# Side-chain swaps in a nanobody against a Nitrobacter DUF3489 protein

A leucine at the end of a helix marked the site on the target, a DUF3489 domain-containing protein from an unclassified Nitrobacter. The starting nanobody gathered both loop and framework residues around it. All structures here were modeled, so every effect on binding should be read as a prediction, not a measurement.

Target sequence: MVRASAEANKRANKQTKLLDLLRRPAGATIATLVEVSGWQQHSVRGFLAGVVRKRLGLELVSSLEADQRIYRIVAAKQA

Starting nanobody: EVQLVESGGGLVQAGGSLRLSCVASGIIPSTSAQAWYRQPPGNERDWVATILRETTYYADSVKGRFTVSRDNAKNTLYLQMNSLEPEDTATYYCWDLYTDIWGQGTLVTVSS

This is the structural model for those sequences.
């Protein structure tokens, strides 16, 4: 009864947490996304390419800051 | 079982407007991200717009003409399409992140 709903909520919660981190001005490193999701690095990278960029169509950029690669979702157009 | 059902498509003249709806038949968290796609005849499915929380994102080809919105009480995602062009002719699909489900599509035909 509750198990299937709990598993779907757990997955959705992890994806949402990663999206929230990527939308912050500070962004996130791959290491942080791995730690927050509990996924392997390749799964985090797959989420960035397959879900963030492809399915959601979002522009994901990265930059080097203090020797760390920081990923960010580009802010939406201003209303 | 969750299903997404698009509606509101049809034949419209260039310059016209249409409002598409995507109704979910089950529970989808209001925090889920949702997107509109379109597939022109004989072509691949292209991203059109996304709503994530209260922020909206648009493909360059539709910016200023299309508006995505969501009514969580009605479990419905909307796409308001204005200033339609023949190049907007396509089957329009909605997609939901939480369920990873696509709708069956609604056809929009824009004639010149």
């Amino acid at each position: 009864m509750v198990r299937a709903s709990a598993e779907a909520n757990k997955r959705a919660n992890k994806q949402t947490k990663l999206l929230d981190l990527l939308r912050r001005p500070a962004g996130a490193t791959i290491a942080t996304l791995v730690e927050v999701s509990g996924w392997q690095q390749h799964s985090v990278r797959g989420f960035l390419a397959g879900v963030v960029r492809k399915r959601l169509g979002l522009e994901l950029v990265s930059s080097l800051e203090a020797d760390q690669r920081i990923y960010r979702i580009v802010a939406a157009k201003q209303a | 079982e969750v299903q997404l059902v698009e509606s509101g498509g049809g034949l419209v003249q260039a310059g016209g407007s249409l409002r598409l709806s995507c109704v979910a038949s089950g529970i989808i968290p209001s925090t889920s991200a949702q997107a509109w796609y379109r597939q022109p005849p004989g072509n691949e499915r292209d991203w059109v717009a996304t709503i994530l929380r209260e922020t909206t994102y648009y493909a360059d080809s539709v910016k200023g003409r299309f508006t995505v919105s969501r009514d969580n009480a009605k479990n419905t995602l909307y796409l308001q399409m204005n200033s339609l062009e023949p190049e907007d002719t396509a089957t329009y699909y909605c997609w939901d992140l939480y369920t990873d489900i696509w709708g069956q599509g609604t056809l929009v035909t824009v004639s010149s």

Numbering runs sequentially along each chain and follows no antibody scheme. Binder A33, W47, T50 and W95 surrounded that leucine, target L56, while binder Y37, W95, D100 and W102 met its neighbor R55. CDR2 lay against target L19, D20 and R23, and CDR3 reached target N9, A12 and Q15. Each variant was built on the current lead, the best design up to that point, and every swap was in the binder.

## T31→R and T50→V

Applied to the starting design, these swaps were predicted to disfavor binding strongly. T50 had rested against target L56 and L58 and hydrogen-bonded to the L56 backbone, while T31 only grazed target T16. Valine lacks threonine's hydroxyl, a possible cost, but the variant could not be placed reliably and neither swap was isolated.

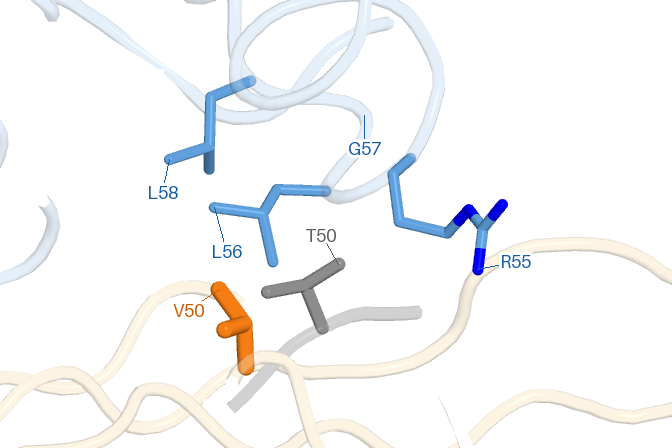
T50→V near target R55, L56, G57 and L58, with the old side chain gray, the new one orange and target residues blue. These views use one predicted model apiece and draw its polar contacts as dashes; a bond that most other predictions lack is treated as absent in the text.

## A33→L

Relative to the current lead, A33→L greatly weakened the modeled association. Alanine's methyl group had sat against target L56, and no dependable pose emerged with leucine. The space was probably too tight for the larger side chain.

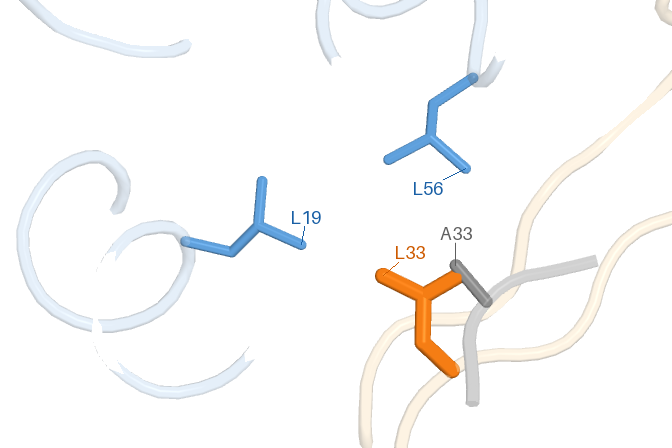
A33→L beside target L19 and L56.

## L52→Y, R53→L and D100→N

The expected effect of this trio on affinity was highly detrimental. Y52 kept leucine's contacts with target L19 and R23 and added a hydrogen bond to the target's T16 backbone. However, L53 gave up a salt bridge to target D20, and N100 reduced the one with target R55 to a hydrogen bond. The lost charge pairs may have outweighed the gain.

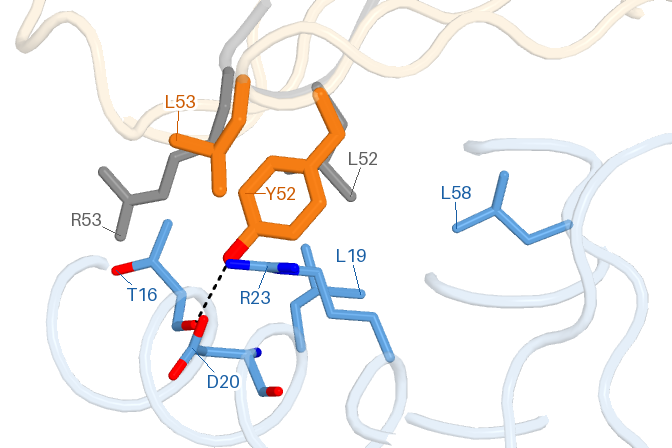
L52→Y and R53→L near target T16, L19, D20 and R23.

## L52→P

Consider L52→P, which sharply lowered predicted affinity. Leucine had covered target L19 and R23, whereas the proline variant found no convincing placement. Proline has less reach and restricts the backbone, so it may have distorted CDR2.

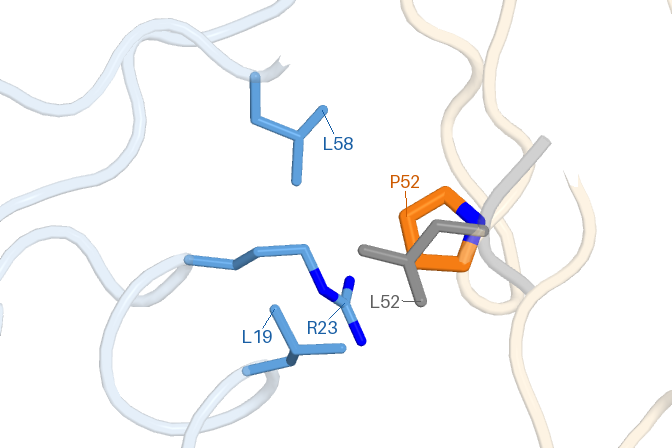
L52→P near target L19, R23 and L58.

## T56→S, L97→H and Y98→L

With these swaps in place, computed binding was much weaker. L97 had touched target Q15, Y98 had engaged target N9 and A12, and T56 had merely brushed target A76. The new pose was uncertain, so disruption of the CDR3 contacts was only a plausible explanation.

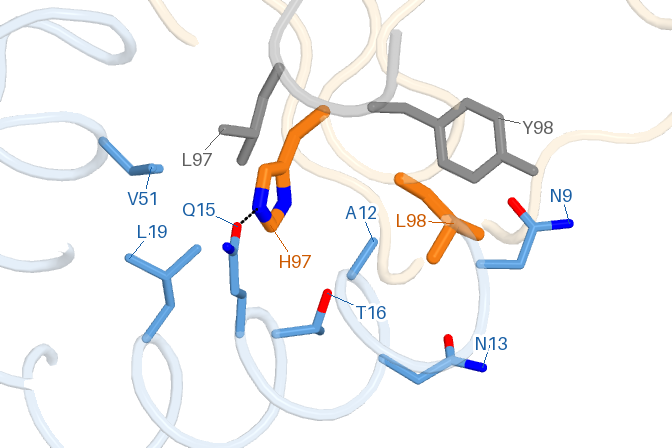
L97→H and Y98→L near target N9, A12, Q15 and L19.

## L97→M

The complex bearing L97→M was predicted to be tighter. Methionine kept the contact with target Q15 and extended to L19 and V51, suggesting that its flexible, unbranched chain reached nonpolar surface that leucine missed. Elsewhere, hydrogen bonds joined the binder's T31 backbone to target T16 and binder Y57 to target R23, while binder R53 stopped packing against R23. This variant became the current lead.

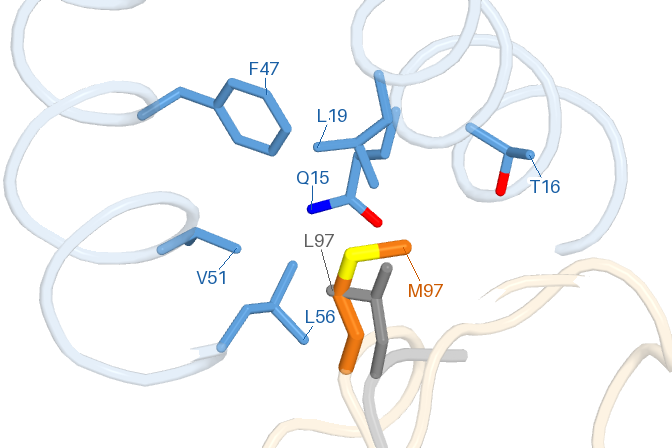
L97→M among target Q15, L19, F47 and V51.

## L52→K, R53→L and D100→E

Applied to the new lead, this combination heavily disfavored modeled binding. It put a charge where L52 had met target L19, removed the partner of target D20, and lengthened the acid paired with target R55. Without a trustworthy pose, the contacts could not show which mattered.

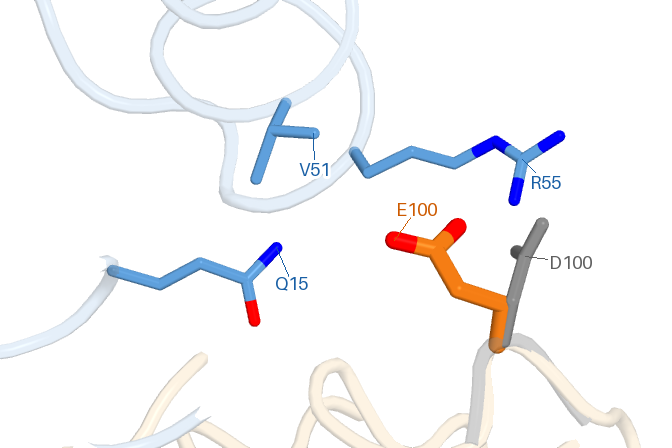
D100→E, overlaid on the earlier design's pose, near target Q15, V51 and R55.

## S30→N and R53→F

Relative to the current lead, this pair strengthened the predicted association. R53 had formed a salt bridge with target D20 but sat near the like charge of target R23. Phenylalanine instead spread across target T16, L19, D20 and R23, and N30 hydrogen-bonded to T16 where serine had made no lasting contact.

Binder T50 and Y57 gained packing on target L58 and I73, respectively, while binder T31, T55 and Y57 lost hydrogen bonds. Broader packing and less repulsion may have repaid those losses, though neither swap could be credited alone. Both were carried forward.

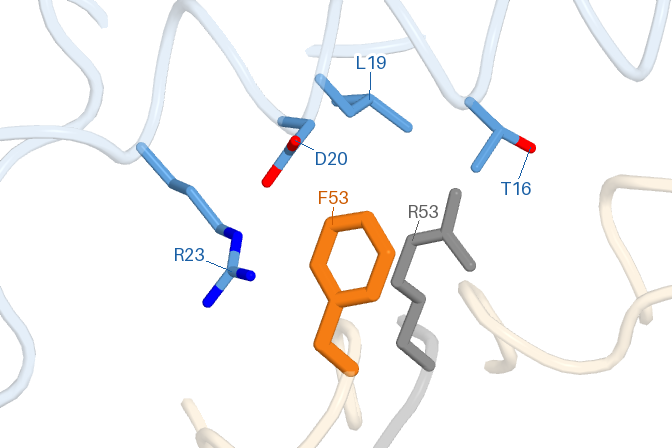
R53→F against target T16, L19, D20 and R23.

## F53→R, M97→L and T99→S

The computed effect of these swaps on affinity was severely detrimental. R53 regained its salt bridge with target D20, along with its proximity to R23, and L97 fell short of target L19 and V51. Position 99 made no steady contact either way. The pose shifted and binder N30 lost its hydrogen bond, perhaps because two contacts with target L19 vanished together.

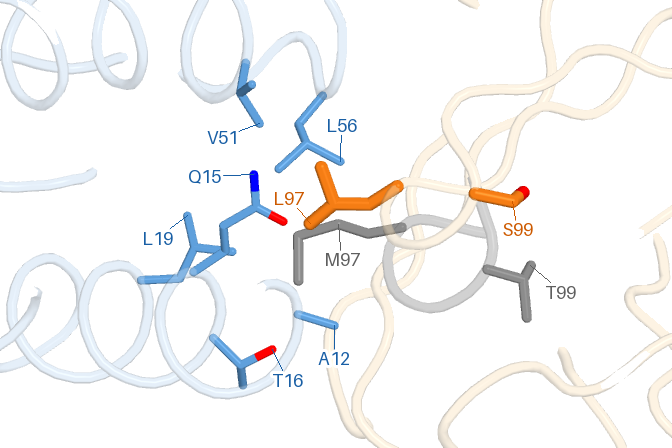
M97→L and T99→S near target Q15, L19 and V51.

## F53→M, Y57→Q and D100→S

Taken together, these swaps greatly lowered expected affinity. M53 retained only target R23 from the ring's footprint, Q57 touched target G57 and L58 but no longer I73 or A76, and S100 abandoned the salt bridge to target R55. The binder shifted, plausibly because several anchors had loosened at once.

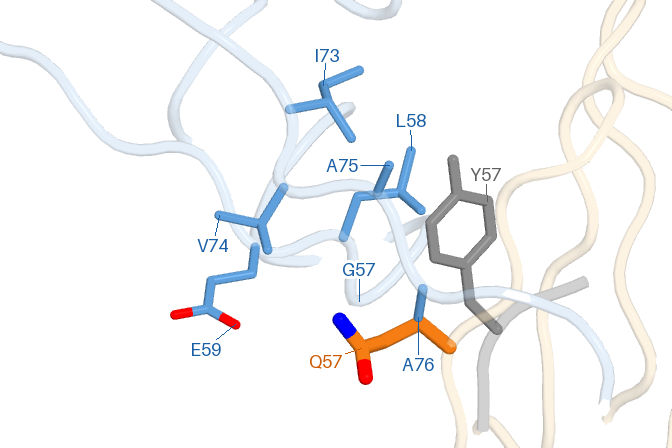
Y57→Q near target G57, L58, I73 and A76.

## S32→N and M97→L

With this pair in place, predicted binding was about the same, and the current lead was retained. Position 32 still only skimmed target T16. Leucine again lost target L19 and V51, and binder N30 lost its bond to T16. The contacts did not explain why this cost so little, given methionine's earlier benefit.

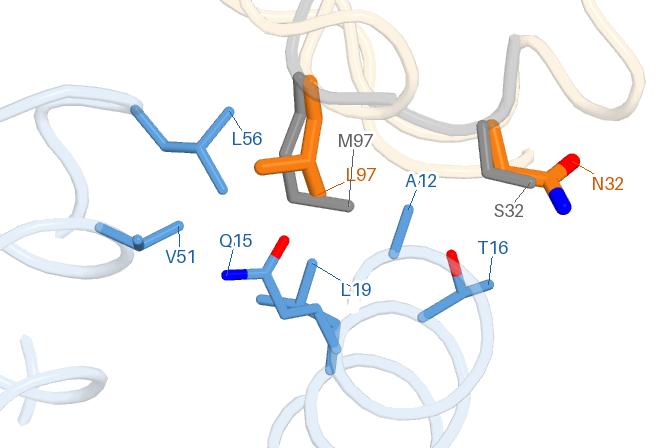
M97→L and S32→N near target Q15, T16, L19 and V51.

## N30→S and F53→Y

The modeled complex bearing these swaps was much looser. S30 lost the hydrogen bond to target T16. Y53 contacted target T16 and D20, hydrogen-bonding to the latter, but left L19 and R23. Satisfying the hydroxyl may have drawn the ring away, and renewed hydrogen bonds from binder T31 and T55 apparently did not compensate.

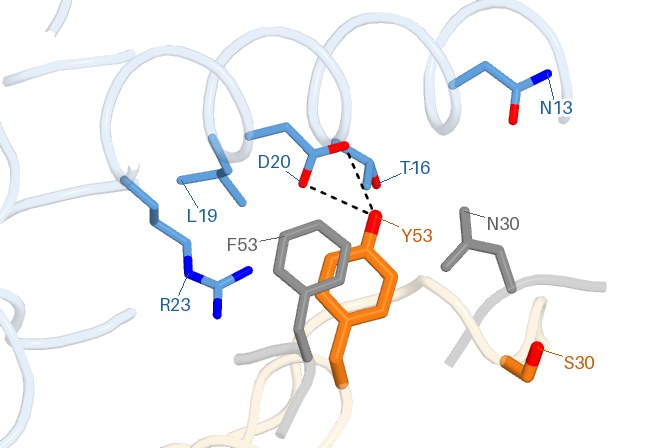
F53→Y and N30→S near target T16, L19, D20 and R23.

## A33→L, Y57→V and Y98→R

Applied to the current lead, this set strongly disfavored predicted binding. It removed one ring from target L58, I73 and A76 and another from target N9 and A12, and no reliable pose resulted. A33→L, already damaging by itself beside target L56, may have been sufficient.

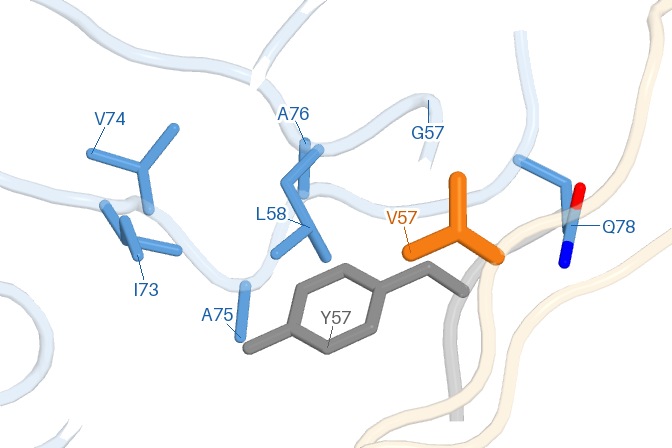
Y57→V near target L58, I73 and A76.

## L52→A, F53→Y and Y98→W

Relative to the current lead, these swaps greatly weakened the computed association. L52 and F53 had jointly covered target L19 and R23, while Y98 lay on target N9 and A12. The variant's placement was unresolved, but trimming position 52 while altering its neighbor could have undone their shared packing.

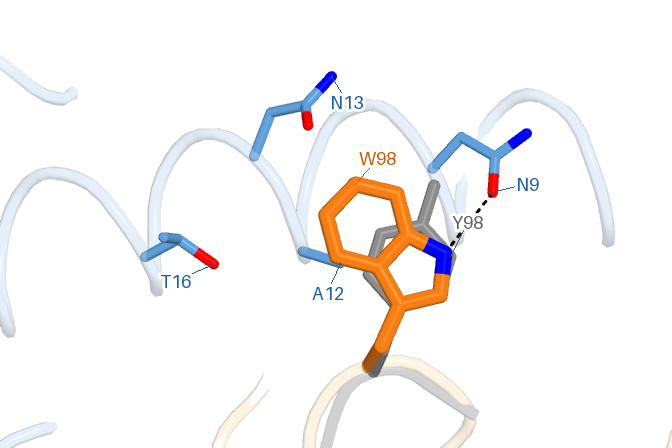
Y98→W near target N9, A12, N13 and T16.

## N30→T and E54→W

The predicted effect of this pair on affinity was very detrimental. T30 lost asparagine's hydrogen bond to target T16, and W54 found no stable partner where glutamate had grazed target R23. These small contact changes did not account for so large a decline.

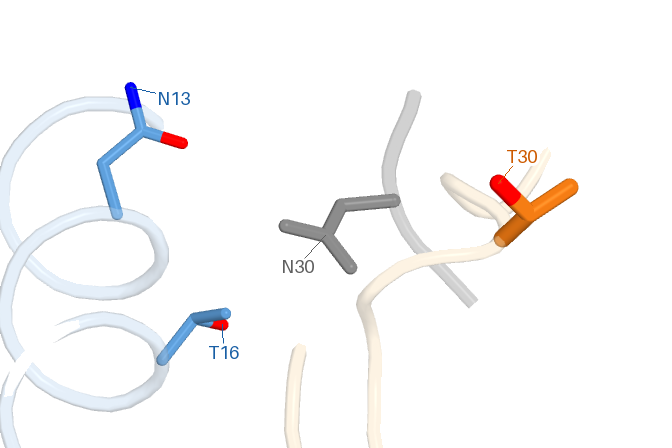
N30→T near target N13 and T16.

## F53→D, T55→V and Y98→W

Consider next this trio, which lowered modeled affinity steeply. D53 paired with target R23 but sat near the like charge of D20, mirroring arginine's conflict. V55 made only glancing contacts, and W98 added a hydrogen bond to target N9 and packing on N13. Binder N30, A33 and L52 lost contacts with target T16, L56 and L19, respectively, so gains at the edge probably failed to offset central losses.

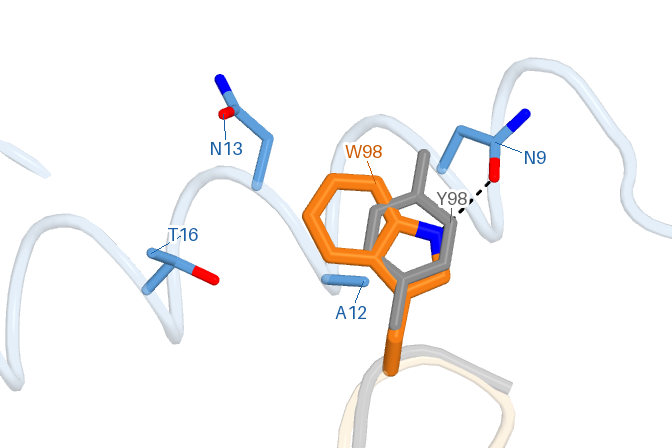
Y98→W beside target N9, A12, N13 and T16.

## L52→M, Y98→A and T99→S

With these swaps in place, binding was predicted to be stronger. M52 kept target L19 and R23 and also reached L58 and I73, which binder T50 and Y57, respectively, released. A98 traded tyrosine's packing for light contact with target R11, A12 and Q15, and position 99 still had no steady partner.

Binder P29, S32 and M97 gained packing on target A8, T16 and F47, respectively, while binder N30 lost its bond to T16. Methionine's reach, reduced bulk at 98, or both may have improved the fit. All three swaps entered the current lead.

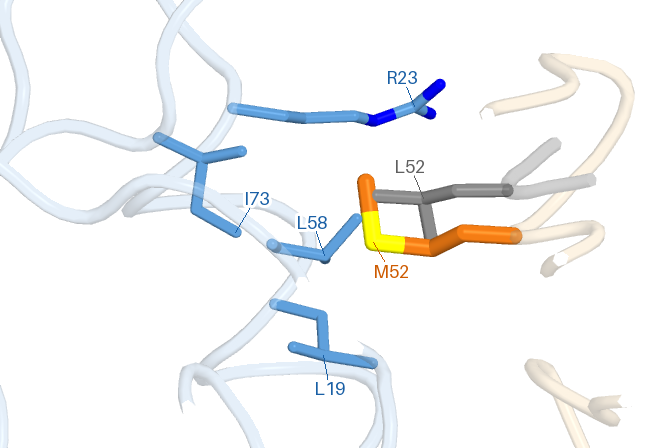
L52→M among target L19, R23, L58 and I73.

## N30→T and A98→K

The complex bearing this pair was expected to be far looser. The N30 backbone had hydrogen-bonded to target N9, whereas T30 held no steady contact. K98 settled on target A12, but binder P29 and M97 lost target A8 and F47, suggesting a less snug fit for both loops.

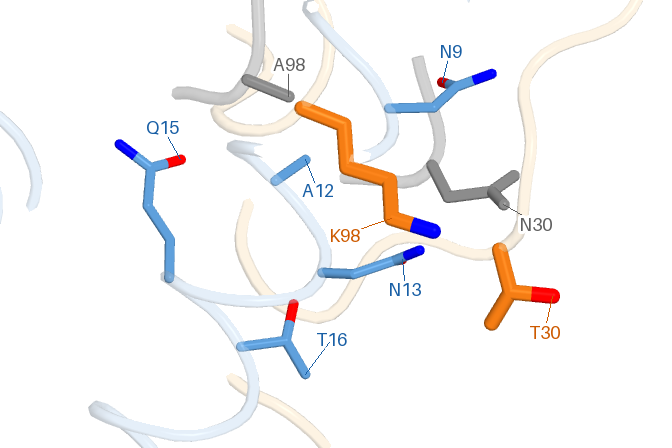
A98→K and N30→T near target N9, A12, Q15 and T16.

## The resulting design and the target's preferences

The best design carried S30→N, L52→M, R53→F, L97→M, Y98→A and T99→S. Its interface was modeled with confidence, and its predicted binding was far better than that of the start.

Final nanobody: EVQLVESGGGLVQAGGSLRLSCVASGIIPNTSAQAWYRQPPGNERDWVATIMFETTYYADSVKGRFTVSRDNAKNTLYLQMNSLEPEDTATYYCWDMASDIWGQGTLVTVSS

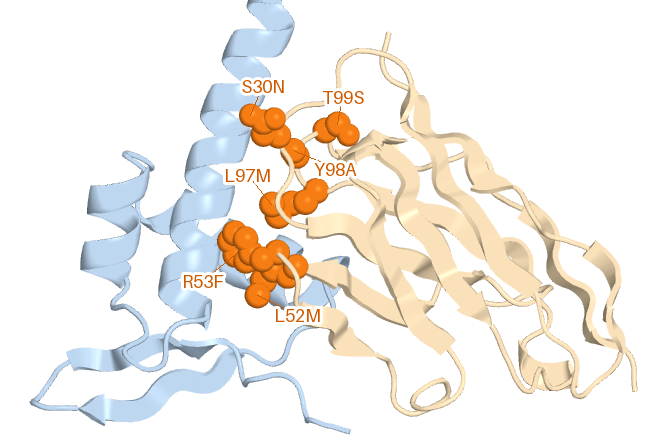
The final complex, with the target pale blue, the binder pale orange and side chains that differ from the start as orange spheres.

The predictions favored keeping the core around target R55 and L56: a small A33, the hydroxyl-bearing T50, the acidic D100, and the aromatic Y37, W47, W95 and W102, although these aromatics were never varied. Every lead also kept binder Y57 against target L58.

Around target L19, they favored broad nonpolar coverage from phenylalanine at binder position 53 and flexible methionines at 52 and 97. Only M97 showed its benefit in isolation, and reversing it alongside S32→N was neutral. Binder position 98 did not need a ring in the final setting.

The clearest swaps to avoid were leucine at 33 and proline at 52. Combined swaps also argued, less directly, against threonine at 30, replacing D100, and putting either charge at 53, where the target presented an acid and a base side by side.